The starting design was a 69-residue minibinder that laid its first two helices, and the loop between them, against a largely helical face of a GIY-YIG catalytic domain-containing protein from Sphingomonadaceae. All structures and binding effects described here were computed, and none was measured in the laboratory.

Target sequence: MDPSFAALVDNLPASLEKLLACLAHSGGLALATSVPARAVYLFSEGDDYLYVGRTNRLRQRYLEHCRGKHNDAPFAFKLSRHETGNLKEKGGRTRLALQDDLDFSDAFQKAKERVKSMAFRWVEVTDANEQCLFEIYATLTLKARFNDFENH

Starting binder sequence: MSPLSKAIDAMRAKGFSKEQILYALYEMGGEELLREGKRYFAADREIFRRFARENGLEEEFRRIMAEVN

Folding the sequences together gives this model.
């Protein structure tokens, strides 16, 4: 195995330990001005690890999750699918159909408020390959329920 | 789609080789994660065998492949 790739993979447990050990950002508060741009991040409620993501624009990405439209807030969109019984595996409607549905739109706004209230953690990860691997490792290890690696 | 299936698709989209994906799966979750990932590489049995040989995982490979019905 190529040594540089193996080193990225071998570092993943230490990165996860760092992610879980860091002090969670309290919901509803503005992020500090010193936050890194390139990171892997985690939303949680208490001990429930719900959503892992990667970004090169951490502050903007956080705001998108909390206040974005349906295309920019995929975590809130997935929460809304769960709350309205629109899970894809249970015959749920398409994203395009749901974004025009008034009852779903109400659930989506409430879901964004819920995301704003969650604990938020991150670890700086500047290497793009490492970001991909760490997002996957954290998602699988924490069993983050709402992750979706597909484009929205 | 399962979380594992999505993870494999993300690694493929990133351009990781099949051997890199197998290495990552084994290091992330050992034999159990390789077993769950097997169905995504079923047509690539020779890649699995070569990976196992190069990483000293021949016994794990035999166990995983013996569980196919």

Binder residues A7, M11, F16 and M28 covered a hydrophobic surface that included target F5, L133, I136 and F149. Along helix 2, binder Q20, Y23 and E27 met the target's N-terminal segment. Below, residues belong to the binder unless marked as the target's.

Round 1 combined P3L, A7V, K14I and E19L. A7 had rested on target I136 and F149, and K14 on target A128, N129 and C132, while P3 and E19 made only glancing contact. Predicted binding was far weaker, and no reliable binding mode emerged. Crowding at position 7 or loss of polarity at 14 may have contributed, but the mutations could not be separated.

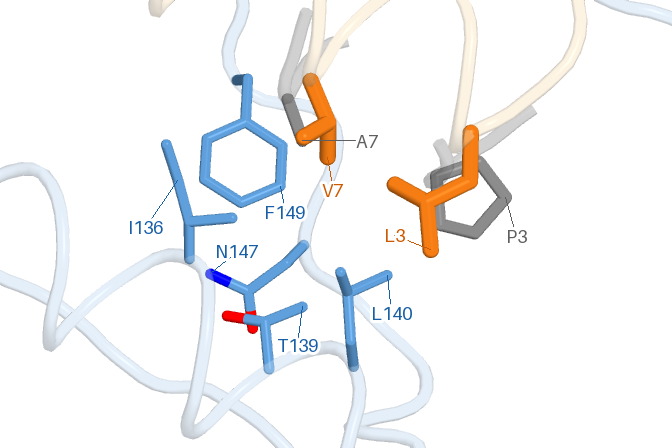
A7V and P3L near target I136, L140 and F149, with old side chains in gray, new ones in orange and target residues in blue. These views use one predicted model apiece and draw its polar contacts as dashes; the text follows the consensus of the predictions, so the two can differ.

Round 2 paired K14Y with E27M, replacing the lysine beside target N129 and a glutamate that touched target V9 close to the like-charged target D10. The pair was predicted to be harmless but no improvement, so the start remained the running best. Y14 hydrogen-bonded to target N129 and the backbone of target A128 and N129, and M27 kept the contact with target V9. Losses elsewhere, including the hydrogen bond from Y23 to target D10, may have offset the gains.

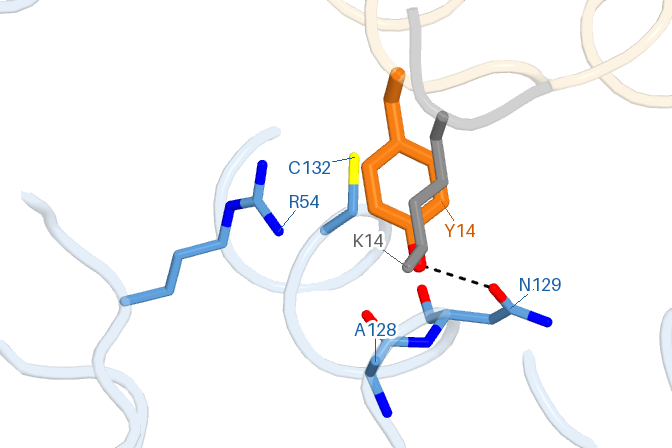
K14Y beside target R54, A128, N129 and C132.

Round 3 introduced K6L and K14Q in helix 1, where K6 had lain against target D148 and F149, and K14 against target A128, N129 and C132. The variant ranked far lower and could not be placed on the target with confidence. Both mutations removed a positive charge, but the failure could not be assigned to either.

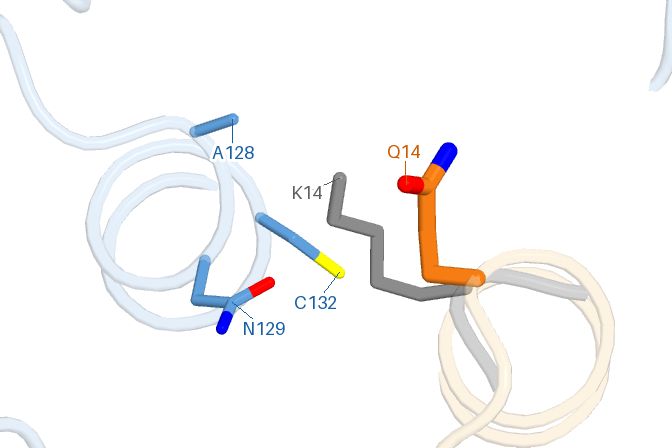
K14Q overlaid on the earlier pose, with target A128, N129 and C132.

Round 4 changed the same lysines, as K6V and K14H, and added A10W and Y23I. A10 had grazed target C132, I136 and F149, whereas Y23 had covered target M1, F5, A6 and V9 and hydrogen-bonded to target D10. The set was predicted to be severely damaging, leaving no dependable model of the complex. Isoleucine lacks both the ring and the hydroxyl of tyrosine, which was one plausible cause.

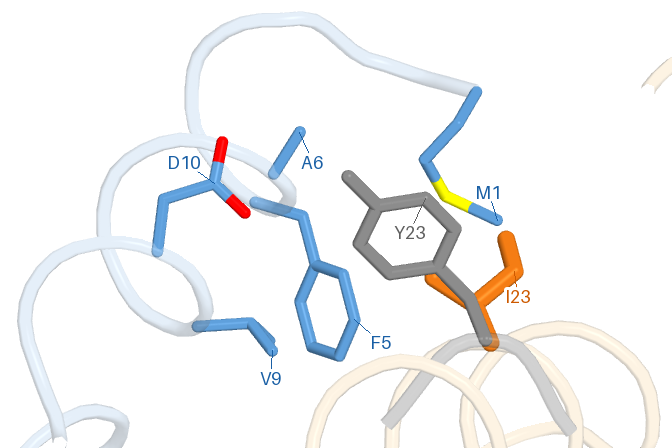
Y23I overlaid on the earlier pose, with target M1, F5, A6, V9 and D10.

Round 5 applied A10L, E19R, A24E and L33V to residues that had only brushed the target, with A24 near target V9 and L133. Predicted binding was much weaker, and the binder's placement became uncertain. A carboxylate at position 24 would have faced hydrophobic side chains, a possible penalty that was not tested alone.

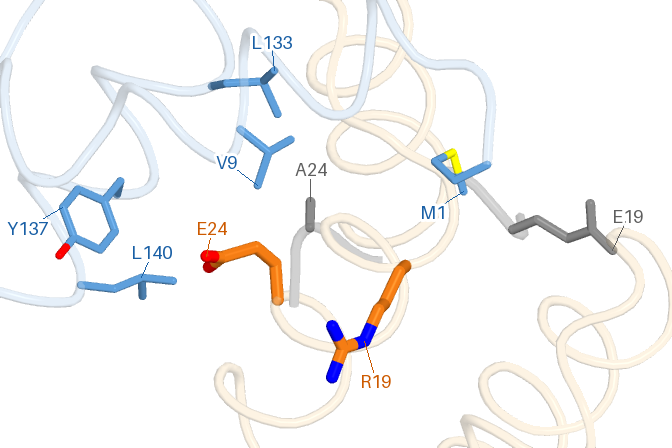
A24E and E19R overlaid on the earlier pose, with target M1, V9, L133 and Y137.

Round 6 comprised A10V, Q20L, Y23F and M28I. Besides the lightly engaged A10, these affected Q20 and Y23, both against target M1 and F5, and M28, which reached target L12, L133, I136 and Y137. The mutations were predicted to destabilize the complex greatly, and no trustworthy pose was found. Loss of the tyrosine hydroxyl, or a poor fit of branched isoleucine in place of flexible methionine, could have played a part.

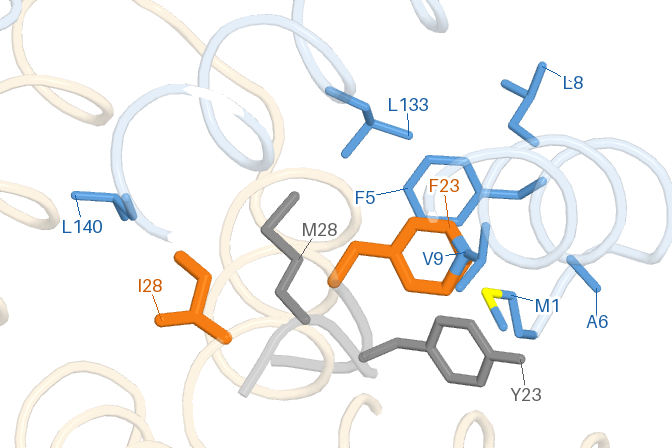
Y23F and M28I with target M1, F5, V9, L133 and L140.

In round 7, K14V and Y23M replaced the lysine over target N129 and C132 and the tyrosine bonded to target D10. This design ranked far lower, without a well-defined binding mode. Both new side chains were nonpolar, and they may have been poor partners for these polar edges of the site.

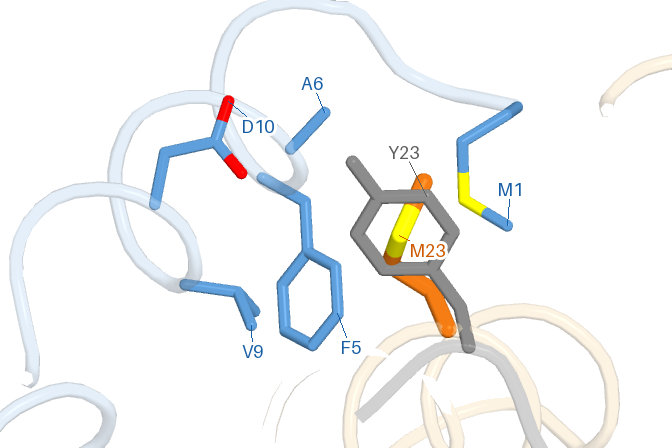
Y23M with target M1, F5, A6, V9 and D10.

Round 8 joined K6I, at the contact with target D148 and F149, to K38L, at a helix 3 position with no persistent target contact. Predicted binding was weaker. I6 retained target F149 but not target D148, and F16 lost target C132, although A24 gained target F5. Lysine probably suited this acidic target loop better, since it offers a positive tip as well as a hydrocarbon stem.

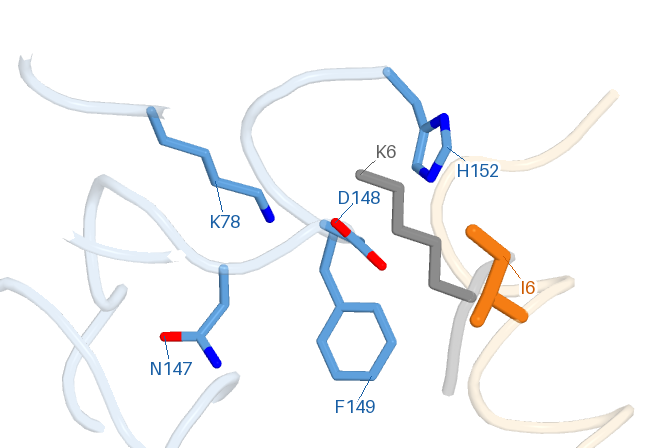
K6I near target N147, D148, F149 and H152.

Round 9 tested M1I and A7D. The binder's M1 had made no lasting contact, while A7 sat against target I136 and F149. The pair was predicted to be very harmful, and the complex could no longer be modelled reliably. Burial of a charge against two hydrophobic residues seemed the likelier cause.

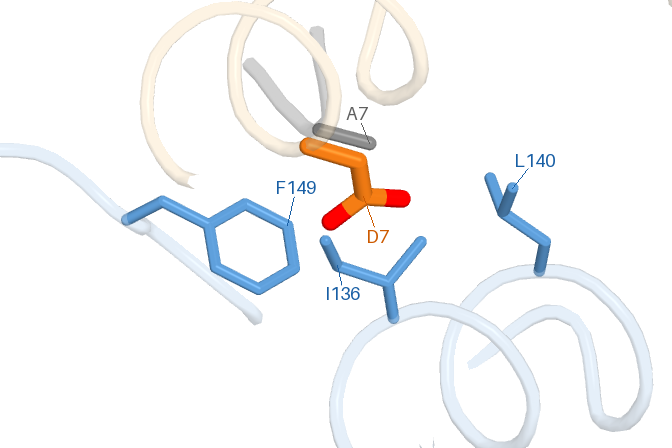
A7D overlaid on the earlier pose, with target I136, L140 and F149.

Round 10 combined A10V with F16Q. A10 had made only light contact, but F16 reached from the loop onto target F5, N129, C132 and L133. Predicted binding was far weaker, with no convincing pose. Glutamine was probably a poor substitute for an aromatic ring on this mostly nonpolar patch, although A10V may have shared the blame.

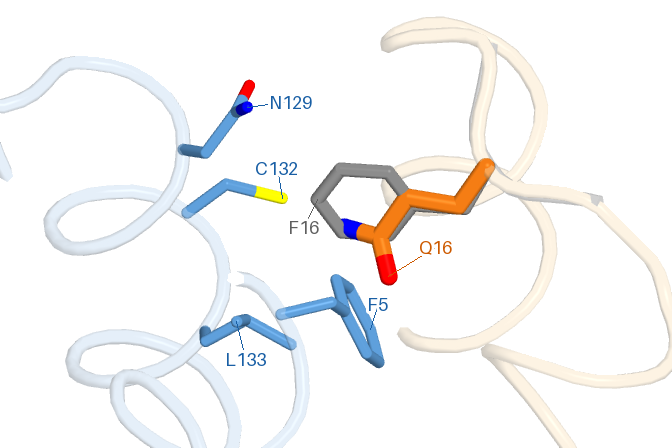
F16Q overlaid on the earlier pose, with target F5, N129, C132 and L133.

Round 11 made L4V, A7P, Y23V and E27F. L4 had skimmed target L140, A7 had met target I136 and F149, and Y23 and E27 had both lain by target V9 and D10. The variant ranked far below the start, which was still the running best. F27 reached target V9, D10 and P13, but V23 kept only target M1, and V4 made no regular contact. P7 preserved the alanine's contacts, yet proline may have strained helix 1, adding to the loss at position 23.

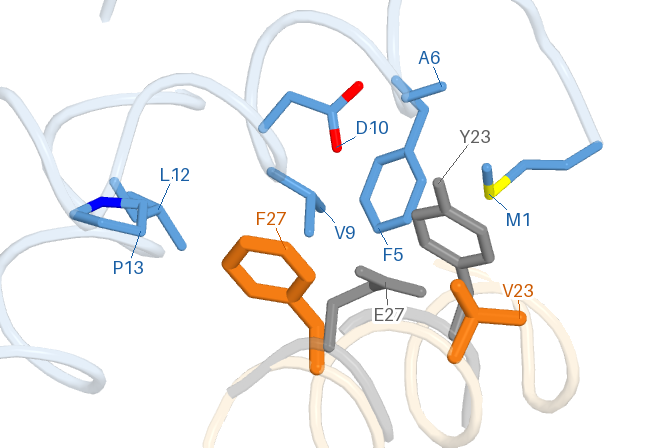
Y23V and E27F with target M1, F5, V9, D10 and P13.

Round 12 brought together A10R, K14Q, E27A and A43R. A10 had scarcely reached the target, K14 had lain along target A128, N129 and C132, E27 had sat near target D10, and A43 had no stable contact. The set was predicted to stabilize the complex and became the running best. R10 formed a salt bridge with target E135 and leaned on target F149, while Q14 hydrogen-bonded to target N129 and stayed against target C132. The new polar pairs and the removal of an acid near target D10 probably helped, though none was isolated. K14Q had also appeared in round 3, so that failure may have reflected K6L or the different context.

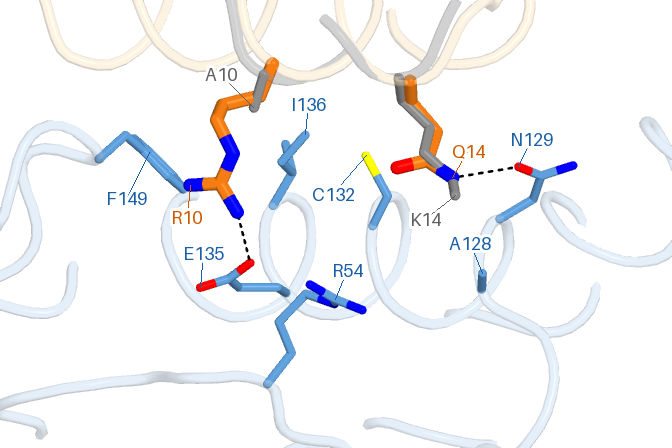
K14Q and A10R with target R54, N129, C132, E135 and F149.

Round 13 added P3L and L33F to that design. P3 had just reached target L140 and F149, and L33 in helix 3 by then had no consistent contact. Predicted binding was stronger, and both mutations were carried forward. L3 settled against target L140, D148 and F149, and F33 also met target L140, suggesting that larger side chains extended the hydrophobic interface. The result implied that P3L was unlikely to explain round 1 by itself.

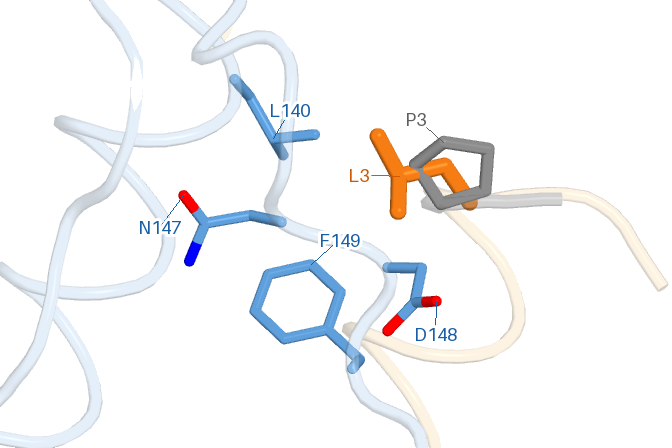
P3L beside target L140, N147, D148 and F149.

Round 14 introduced R10W, M11W and Q14I. R10 had paired with target E135, M11 had rested on target I136, and Q14 had bonded to target N129. The combination was predicted to be highly damaging. The binder shifted, placing W10 against target F5, V9, L12 and Y137 and I14 against target Y137, while W11 stayed on target I136. Two bulky neighbours and the loss of both polar anchors probably disfavored the earlier alignment.

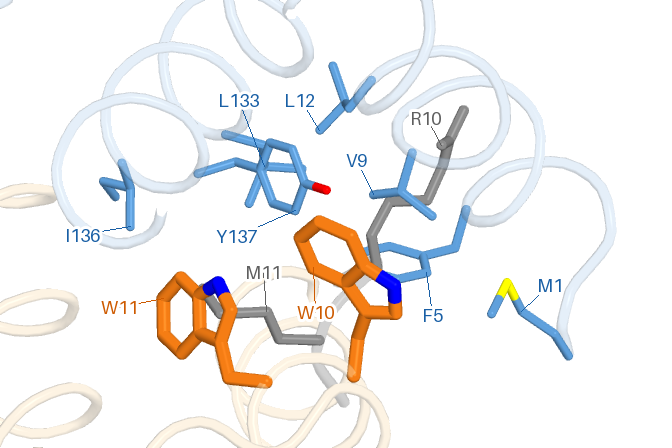
R10W and M11W with target F5, V9, L12, I136 and Y137, the old binder overlaid on the new pose.

Round 15 altered helix 2 with Q20T and M28L. Q20 had contacted target M1 and F5, and M28 target L133, I136 and Y137. The variant ranked far lower than the running best. T20 kept only target F5, L28 kept only target Y137, and Y23 lost its hydrogen bond to target D10. Reach appeared to matter, since both replacements were shorter and branched.

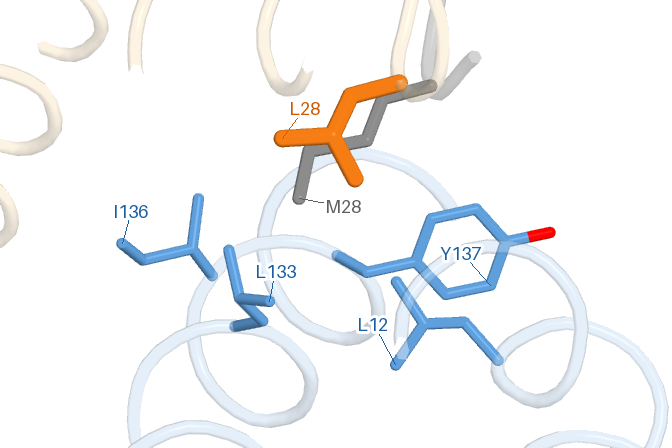
M28L with target L12, L133, I136 and Y137.

Round 16 consisted of S5V, R10Y and K38Y. Of the old residues, only R10 had engaged the target consistently, through target E135 and F149. The mutations were predicted to be advantageous, and all three entered the running best. Y10 hydrogen-bonded to target R54 and E135 and nestled among target C132, I136, F149 and H152, whereas V5 and Y38 made no lasting contact. Tyrosine was the likeliest contributor, though not an isolated one, with a ring for the hydrophobic surface and a hydroxyl for its charged rim.

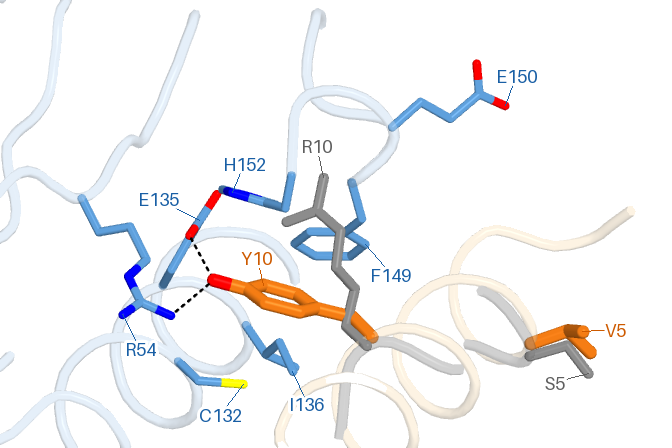
R10Y and S5V with target R54, C132, E135, I136, F149 and H152.

Round 17 tested L4F and F16Y. L4 had lightly touched target L140, and F16 had covered target F5, N129, C132 and L133. Predicted binding was weaker, and neither mutation was kept. F4 engaged target L140 and Y16 gained a hydrogen bond to target N129, but Y16 lost target C132. L3, K6 and A7 also lost their contacts with target D148, F149 and I136, respectively, suggesting that the added bulk disturbed the seating of helix 1.

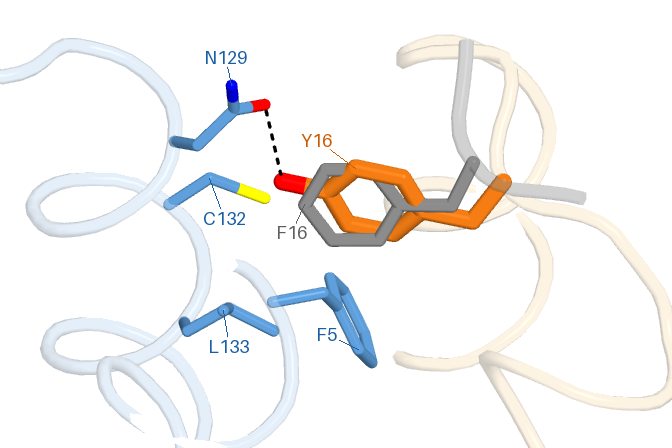
F16Y with target F5, N129, C132 and L133.

The best design overall came from round 16 and carried P3L, S5V, A10Y, K14Q, E27A, L33F, K38Y and A43R. It ranked far higher than the start, and its interface was predicted with confidence. In that model, K6 formed a salt bridge with target E150, and Q14 hydrogen-bonded to target R54 and N129.

Final binder sequence: MSLLVKAIDYMRAQGFSKEQILYALYAMGGEEFLREGYRYFARDREIFRRFARENGLEEEFRRIMAEVN

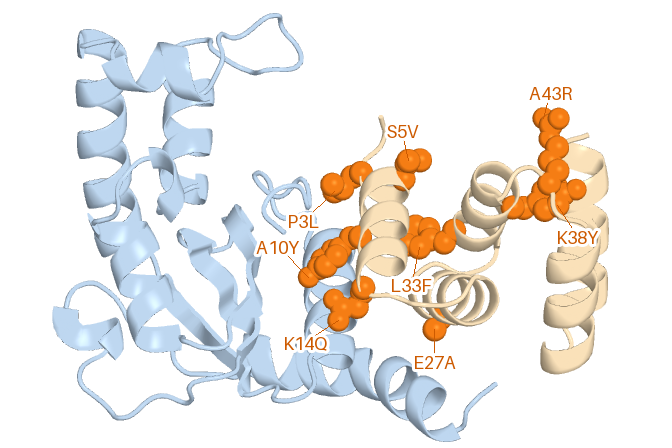
The whole final complex, with the target in pale blue, the binder in pale orange and side chains that differ from the start as orange spheres.

For this target, the predictions favored a hydrophobic centre with matched polar groups around it. The centre comprised a small A7 against target I136 and F149, M11 on target I136, an aromatic F16 by target F5 and L133, and a long, flexible M28 reaching target L133, I136 and Y137. Larger nonpolar residues at 3 and 33 extended it over target L140. At the rim, the favored residues were lysine at 6 beside the acidic target loop, tyrosine at 10 bridging target R54 and E135, glutamine at 14 for target N129, glutamine at 20 along target M1 and F5, and tyrosine at 23 with a neutral residue at 27 near target D10.

The predictions disfavored designs with an acid at 7 or 24, proline at 7, aliphatic replacements at 6, 14 or 23, polar groups at 16, shorter branched residues at 20 or 28, or adjacent tryptophans at 10 and 11. Because every round changed several residues, each of these single-position preferences remained an inference.